Engineer: An aspartate stands out at this site, a negative charge in a loop beside a run of hydrophobic side chains. It belongs to our target, a WG repeat-containing protein from Campylobacter.

The target sequence is MDKSGKFILDPIFDYTLGFSENIAGINLNEKWGFIDKNGEIIINPIFDNVSNFKENLASVKINGKYGFIDKNGKFAIKPIFDKVYSFNQGIAKVKLNEKWGLIDKNGNFIVEPIFDDIDYY

The starting design, a 74-residue minibinder, is DESISEEIIEVIREIMQLLKNSKDKKLKKFVIYIILLYMTSGADAEEFLKILKKMRKELKKNNGKDKGDDDEEQ

In silico complex, binder last:
Amino acid sequence: MDKSGKFILDPIFDYTLGFSENIAGINLNEKWGFIDKNGEIIINPIFDNVSNFKENLASVKINGKYGFIDKNGKFAIKPIFDKVYSFNQGIAKVKLNEKWGLIDKNGNFIVEPIFDDIDYY
Amino acid sequence: DESISEEIIEVIREIMQLLKNSKDKKLKKFVIYIILLYMTSGADAEEFLKILKKMRKELKKNNGKDKGDDDEEQ
């Protein structure tokens, strides 16, 4: 009997982020998803990278781009960014076309990333 | 009256509007850098808002001087 060598170990987690806002990121077969406090998968492992949930949103990477999902796994902000940071105080730092900006929780720019680098900021 | 996050966003938007027509590239870069630094530094929201309000106040004074003096002397 190897309770760990089949289902219980393999389908549970290769890696896990700690719980944040009652949800934890888990990595299974090199994809990230999320579980609840009972260990039940609530967001299937389909993402290449995730953050913890903060302010009800988590950053996720899929198809080479970052976006943000809600706790139901639905995109609140579609994956268009090259890099993102977690929301803090309703604002997230994001990178688009190699330039940094700030967005609100609806994905609207507060500080726009401009094509012509630092000359416009 | 409003959440502090909404006030922070509003003040940042006002700052960005005040910077929109500025020809002082160093000032623009400095202001944006400070905003980004505070976003990533873990500073509490009230301290961040206080700094943003000081920036807004100084930028309003500079815009008044730019209109009264000369906007081409960088």

How do they meet?

Analyst: All structures and binding effects here come from prediction, with no laboratory measurement behind them. On the binder's first helix, Arg13 forms a salt bridge with that aspartate, Asp104, while Ile9, Ile12 and Met16 cover the target's Ile91, Ile110 and Val111. On the second helix, Leu36 and Met39 rest against the target's Leu102. Each variant is compared with the incumbent, the best design so far.

Engineer: Does the variant with I12L and R13F represent an improvement in binding?

Analyst: No, a predicted regression. In the incumbent, both residues lie against the target's Ile110, and Arg13 pairs with its Asp104. Phenylalanine cannot make that salt bridge, but the variant has no reliable placement, so neither substitution can be singled out.

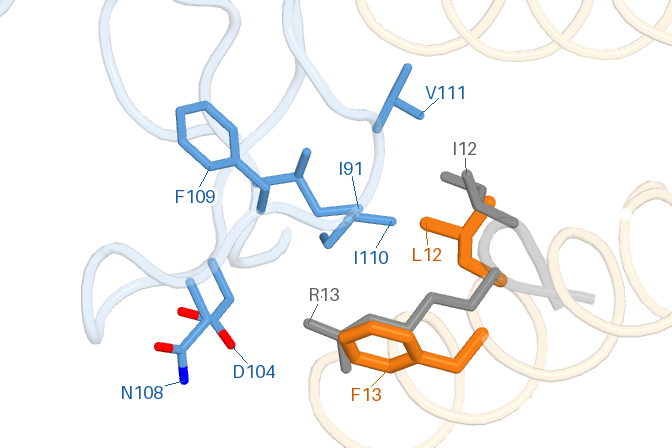
R13F and I12L near the target's Asp104 and Ile110, with old side chains gray, new ones orange and target residues blue. The close-ups each come from a single predicted structure, whose polar contacts are dashed; the text goes by what most predictions agree on, which may be fewer bonds.

Engineer: Does I8H, in the first helix, bring about stronger binding?

Analyst: No, predicted binding weakens. The binder's Ile8 only grazes the target's Gln89 and Ile91, and with histidine the complex becomes uncertain. Such light contacts don't explain the loss.

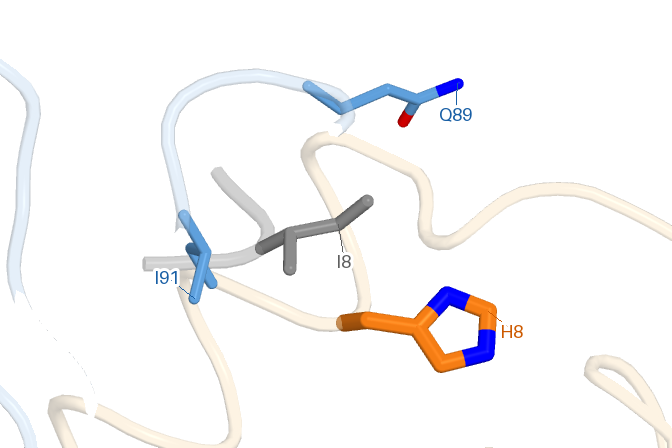
I8H beside the target's Gln89 and Ile91.

Engineer: Is the S5Q variant worse at binding than the incumbent?

Analyst: No, it's predicted to be better, and it becomes the incumbent. The binder's Ser5, early in the first helix, hydrogen-bonds to the backbone of the target's Gln89. Glutamine loses that bond but stays against Gln89, where its longer polar side chain may fit better. Elsewhere, the binder's Lys28 reaches the target's Phe115, and its Leu36 leaves Leu102.

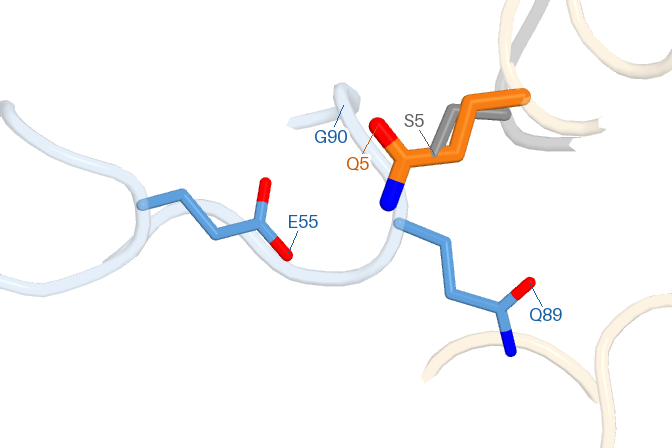
S5Q with the target's Glu55, Gln89 and Gly90.

Engineer: Do Q5H, R13W, K26W and L36Q together make the binder stick better?

Analyst: No, they make predicted binding worse. The binder's His5 hardly reaches the target's Gln89, Trp13 gives up the Asp104 salt bridge, and position 26 has no lasting contact either way. Gln36 trades packing against the target's Lys93 and Ile118 for hydrogen bonds to Lys93 and the backbone of Asp119 and Tyr120. Those bonds apparently cannot offset the combined losses.

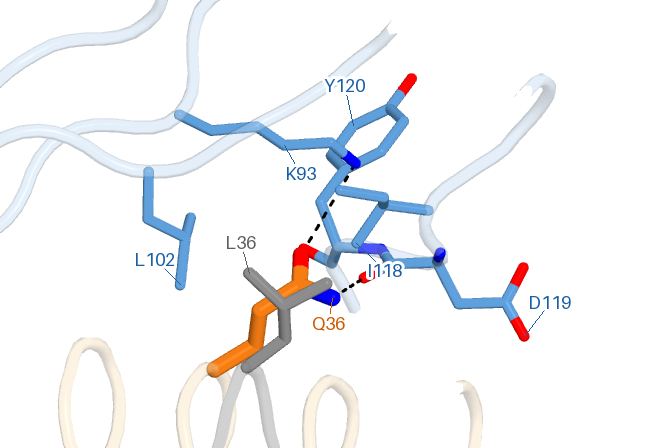
L36Q among the target's Lys93, Ile118, Asp119 and Tyr120.

Engineer: Is the A43M variant an upgrade or a downgrade?

Analyst: A predicted upgrade, and it is carried forward. The binder's Ala43, in the loop after the second helix, makes a backbone hydrogen bond to the target's Gln89, which methionine merely brushes. The benefit may be indirect: the binder's Ile35, Tyr38 and Met39 gain contact with the target's Leu102, Gln89 and Ala92, respectively.

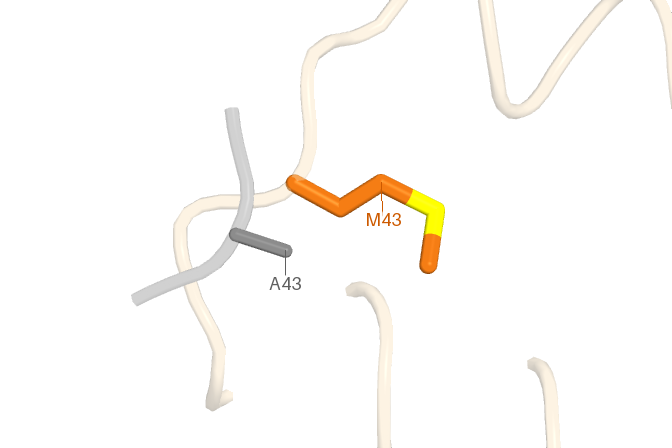
A43M, with no target residue near enough to be drawn.

Engineer: Do I12G, R13K, K29R and M43T add up to an improvement?

Analyst: No, a computed regression. The binder's Lys13 keeps the bridge to the target's Asp104, and Arg29, in the second helix, adds one to Asp117 and touches Phe115. However, Gly12 all but lets go of the target's Ile110, and Thr43 makes no lasting contact. Glycine removes a hydrophobic side chain and tends to destabilize helices, making it a plausible but unproven cause.

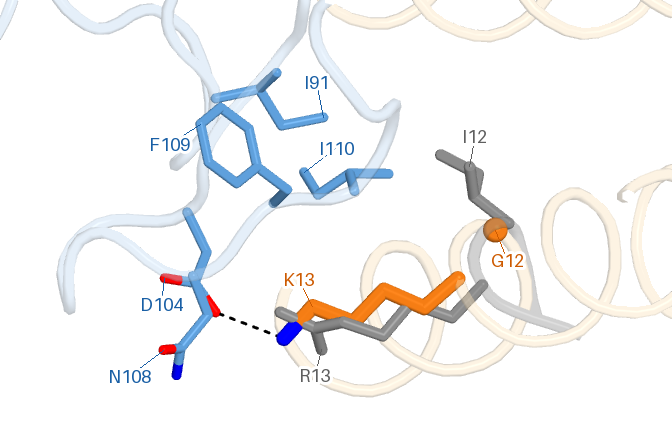
R13K and I12G near the target's Asp104 and Ile110.

Engineer: Does M39L bring about stronger binding?

Analyst: No, binding weakens in the prediction. The binder's Met39 lies against the target's Ile91 and Ala92. Leucine keeps Ile91 and gains a backbone hydrogen bond to Asn88, but loses Ala92. In this incumbent, methionine's longer reach may be worth more.

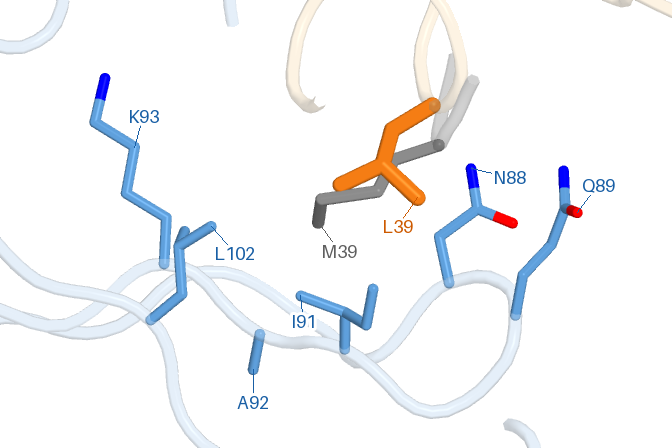
M39L with the target's Asn88, Ile91 and Ala92.

Engineer: Is the I35M variant worse at binding?

Analyst: Yes, far worse by prediction. The binder's Ile35 sits on the target's Leu102, and methionine reaches Val111 as well. The added contact doesn't explain the drop, though a long, flexible side chain may crowd a spot suited to a compact one.

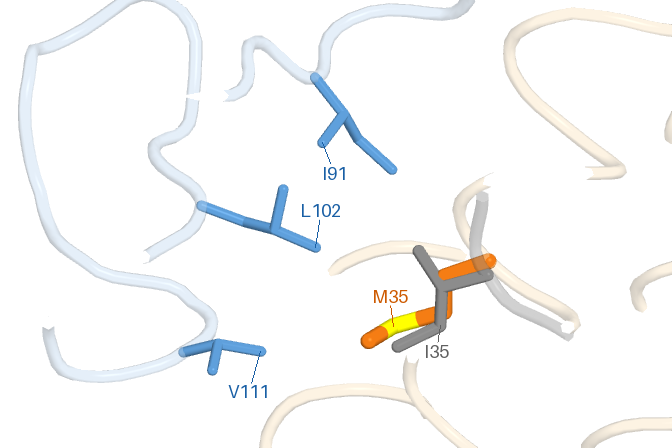
I35M against the target's Leu102 and Val111.

Engineer: Do Y33K and I35V, both in the second helix, make it stick better?

Analyst: Yes, they improve predicted binding, and both are kept. The binder's Val35 holds the target's Leu102 with a smaller side chain, while Lys33 mostly gives up the tyrosine's contact with Tyr121. The binder's Arg13 gains a hydrogen bond to the backbone of the target's Phe109, and Leu36 meets Tyr120. The helices may seat better, but the credit belongs to the pair.

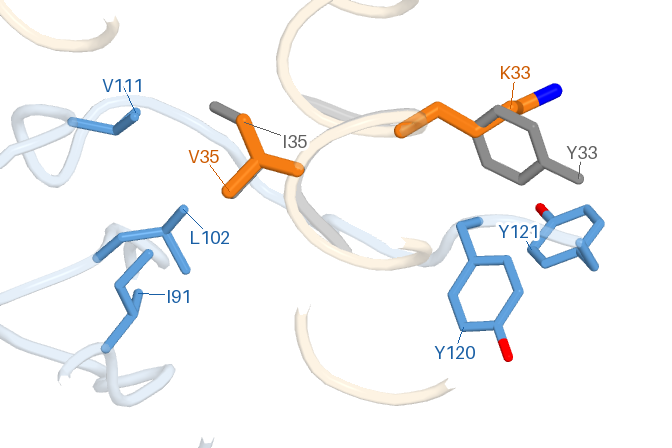
I35V and Y33K with the target's Leu102, Tyr120 and Tyr121.

Engineer: Is the variant with I32L and L36A an upgrade or a downgrade?

Analyst: A large predicted downgrade. The binder's Ile32, in the second helix, touches the target's Val111, Phe115 and Ile118, and leucine keeps only the first two. Ala36 loses the target's Ile118 and Tyr120, touching Tyr121 instead. Both positions thus release Ile118, which suggests that covering it matters.

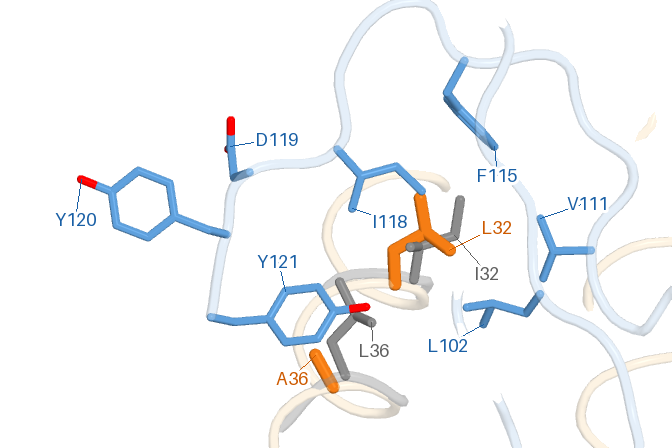
I32L and L36A around the target's Phe115, Ile118 and Tyr120.

Engineer: Do L36Q and M39R represent an improvement?

Analyst: No, a large predicted regression. The binder's Gln36 likewise trades the target's Ile118 and Tyr120 for Tyr121. Arg39 stays on the target's Ile91, loses Asn88, and hydrogen-bonds to the backbone of Ser86 and Ile91. Polar groups pay to shed water on a hydrophobic surface, and these bonds may not repay the cost.

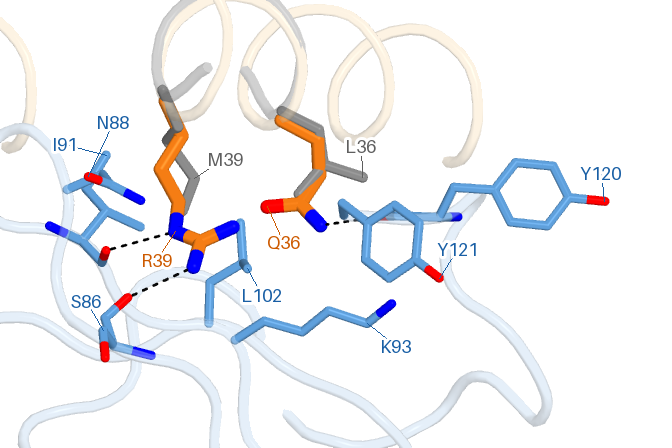
M39R and L36Q with the target's Ser86, Ile91 and Tyr121.

Engineer: Does L36Y bring about stronger binding?

Analyst: No, modelled binding weakens. The binder's Tyr36 lies against the target's Lys93 and Tyr121 instead of Ile118 and Tyr120. This lone substitution supports leucine here, presumably because it fits over Ile118 where a ring does not.

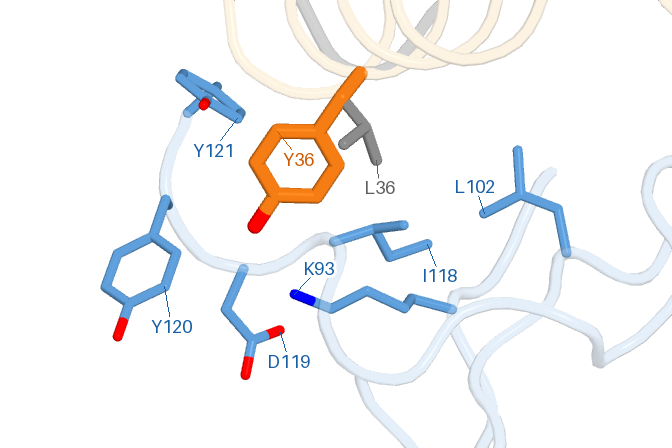
L36Y among the target's Lys93, Ile118, Tyr120 and Tyr121.

Engineer: Is the R13M variant worse than the incumbent?

Analyst: Yes, it's predicted to be worse. The binder's Met13 rests on the target's Ile110 but can form neither the Asp104 salt bridge nor the hydrogen bond to the Phe109 backbone. A new bridge from the binder's Lys29 to the target's Asp117 doesn't compensate. Arginine's charged tip appears to matter.

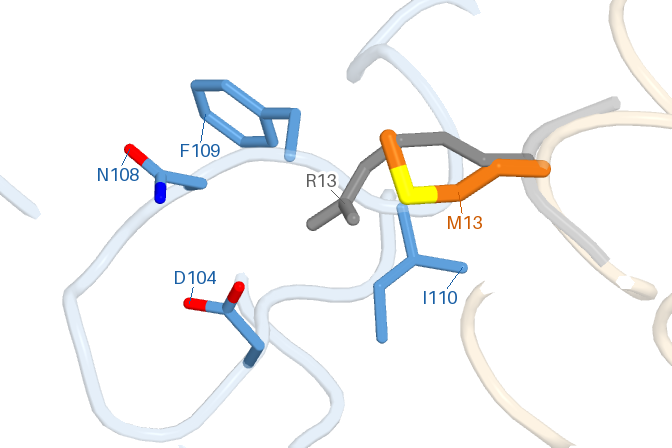
R13M beside the target's Asp104, Phe109 and Ile110.

Engineer: Do K28M and L37Y, in the second helix, make it stick better?

Analyst: Yes, they improve computed binding, giving a new incumbent. The binder's Lys28 has no lasting contact by now, whereas methionine settles against the target's Phe115, a natural hydrophobic partner. Tyr37 loses leucine's faint touch on the target's Tyr120, and the binder's Tyr38 gains a hydrogen bond to Gln89. Met28 is the likelier contributor, though it is not tested alone.

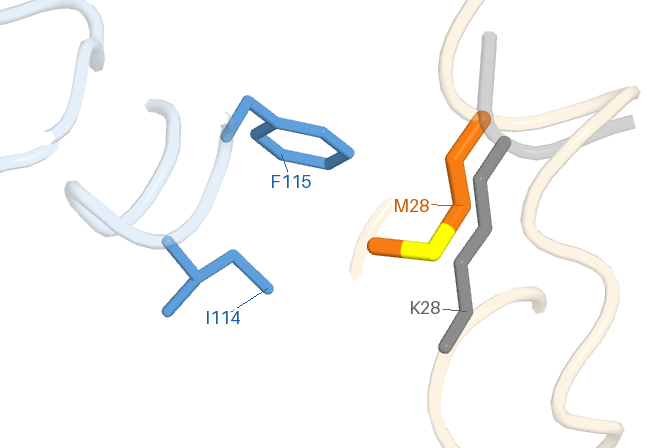
K28M next to the target's Ile114 and Phe115.

Engineer: Are I12Y, R13W, M16V and L36V an upgrade or a downgrade?

Analyst: A steep predicted downgrade. The original side chains engage the target's Ile110, Asp104, Val111 and Ile118, respectively, so both binder helices are disturbed at once. The variant cannot be placed with confidence, and no new contacts can be read.

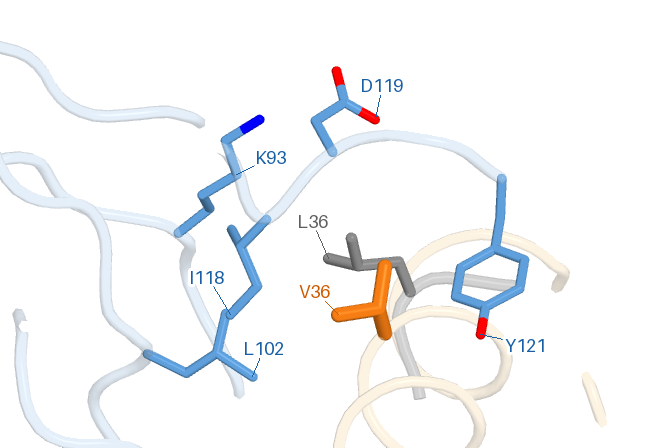
L36V near the target's Lys93, Ile118 and Asp119.

Engineer: Do L27G, I32T, M39L and T40H, all in the second helix, represent an improvement?

Analyst: Yes, a predicted improvement, and all are carried forward. The binder's His40 hydrogen-bonds to and rests against the target's Tyr120, where threonine had no lasting contact. Thr32, branched like isoleucine, keeps the target's Phe115 and Ile118 and swaps Val111 for Leu102. Leu39 keeps Ile91, adds Gln89 and makes a backbone hydrogen bond to Asn88, while position 27 stays off the target. The binder's Lys29 and Lys33 also reach Ile118. Since M39L lost on its own, either its context matters or the other substitutions outweigh it.

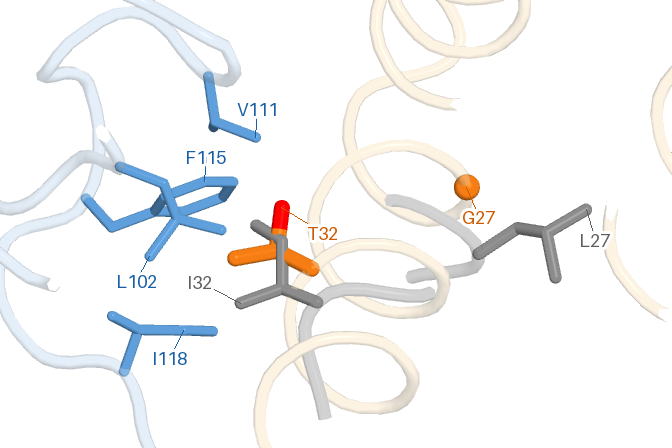
I32T and L27G, with the target's Leu102, Phe115 and Ile118.

Engineer: Do Q5N, K29A, Y37E and L39F bring about stronger binding?

Analyst: No, predicted binding weakens sharply. The binder's Asn5 lacks the hydrogen bond that Gln5 now makes to the target's Gln89. Ala29 loses the target's Ile118, Glu37 loses the contact Tyr37 has acquired with Tyr120, and Phe39 loses the backbone bond to Asn88. The binder's His40 also drops its bond to Tyr120, so the damage is probably shared.

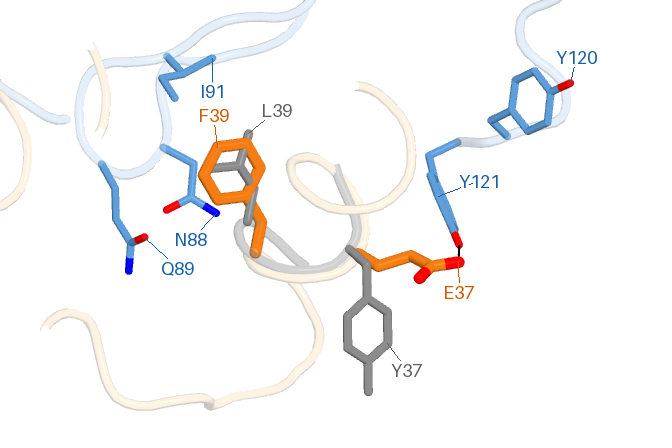
L39F and Y37E with the target's Asn88, Gln89, Ile91 and Tyr120.

Engineer: Is the variant with R13T, M16L, K29L and Y38W worse at binding?

Analyst: Yes, worse in the prediction. The binder's Thr13 loses the links to the target's Asp104 and Phe109, and Leu29 keeps Phe115 but releases Ile118. Leu16 adds the target's Ile110 to Val111, and Trp38 stays on Gln89. The losses at Asp104 and Ile118 echo earlier setbacks, though neither is isolated here.

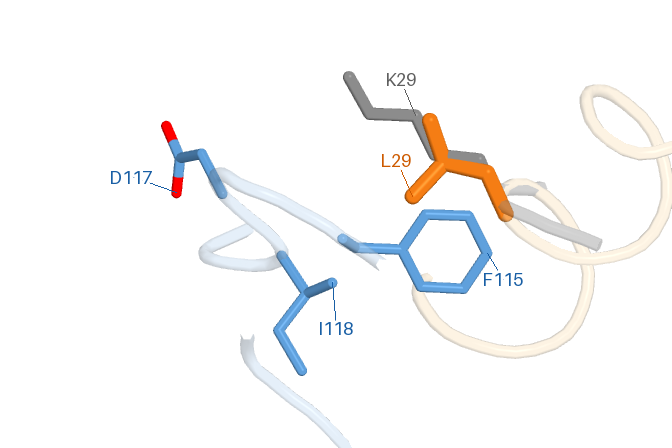
K29L beside the target's Phe115, Asp117 and Ile118.

Engineer: Do I12Y and K33M make it stick better?

Analyst: No, they make predicted binding much worse. The binder's Tyr12 spreads from the target's Ile110 onto Leu102 and Val111, while Met33 keeps Asp119 but loses Ile118. The binder's Val35 leaves Leu102, and His40 loses its hydrogen bond to the target's Tyr120. The bulky ring may displace the second helix, although K33M could also contribute.

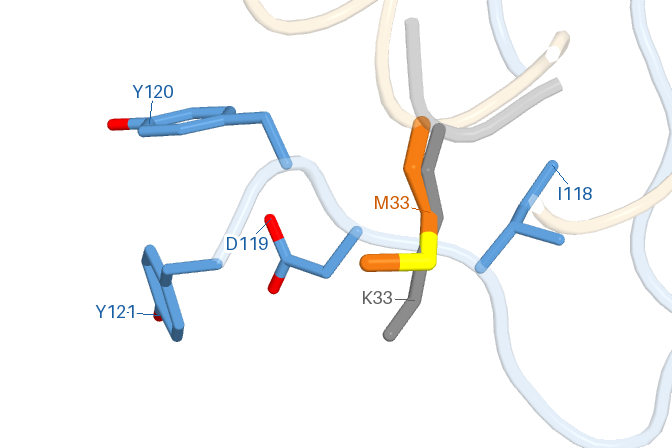
K33M near the target's Ile118, Asp119 and Tyr120.

Engineer: Which design comes out best overall?

Analyst: The incumbent carrying S5Q, L27G, K28M, I32T, Y33K, I35V, L37Y, M39L, T40H and A43M. It is predicted to bind far better than the starting design, with a confidently modelled interface.

Its sequence is DESIQEEIIEVIREIMQLLKNSKDKKGMKFVTKIVLYYLHSGMDAEEFLKILKKMRKELKKNNGKDKGDDDEEQ

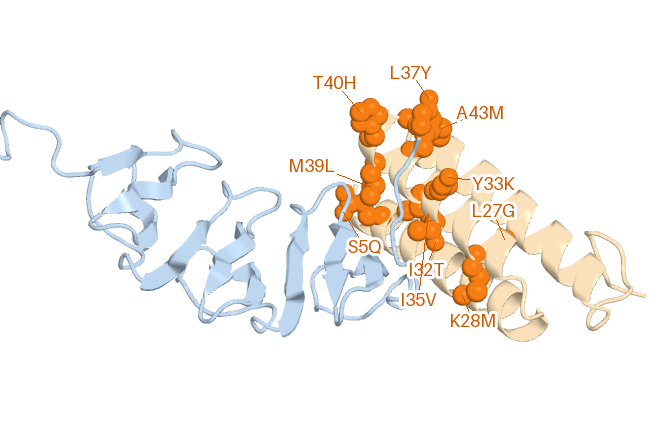
The whole final complex, with the target pale blue, the binder pale orange and side chains that differ from the start as orange spheres.

Engineer: What does this target want from a binder?

Analyst: The predictions favor two helices covering its hydrophobic patch, with polar contacts at the edges. On the first, they favor Gln5 against the target's Gln89, aliphatic side chains at binder positions 9, 12 and 16 over Ile91, Ile110 and Val111, and Arg13 reaching Asp104 and the Phe109 backbone.

On the second, they favor a compact, branched residue such as Val35 on the target's Leu102, Leu36 on Ile118 and Tyr120, and methionine or leucine at position 39 on Ile91. The best design also covers the target's Ile118 with Thr32 and the long side chains of Lys29 and Lys33, sets Met28 against Ile114, and meets Tyr120 with Tyr37 and His40, though these all arose alongside other changes.

The predictions argue against removing the charge at binder position 13, lengthening position 35, replacing Leu36 or uncovering the target's Ile118. Less certainly, they disfavor glycine or a bulky ring at position 12. Extra contacts or hydrogen bonds alone do not ensure better predicted binding, particularly when they displace hydrophobic packing.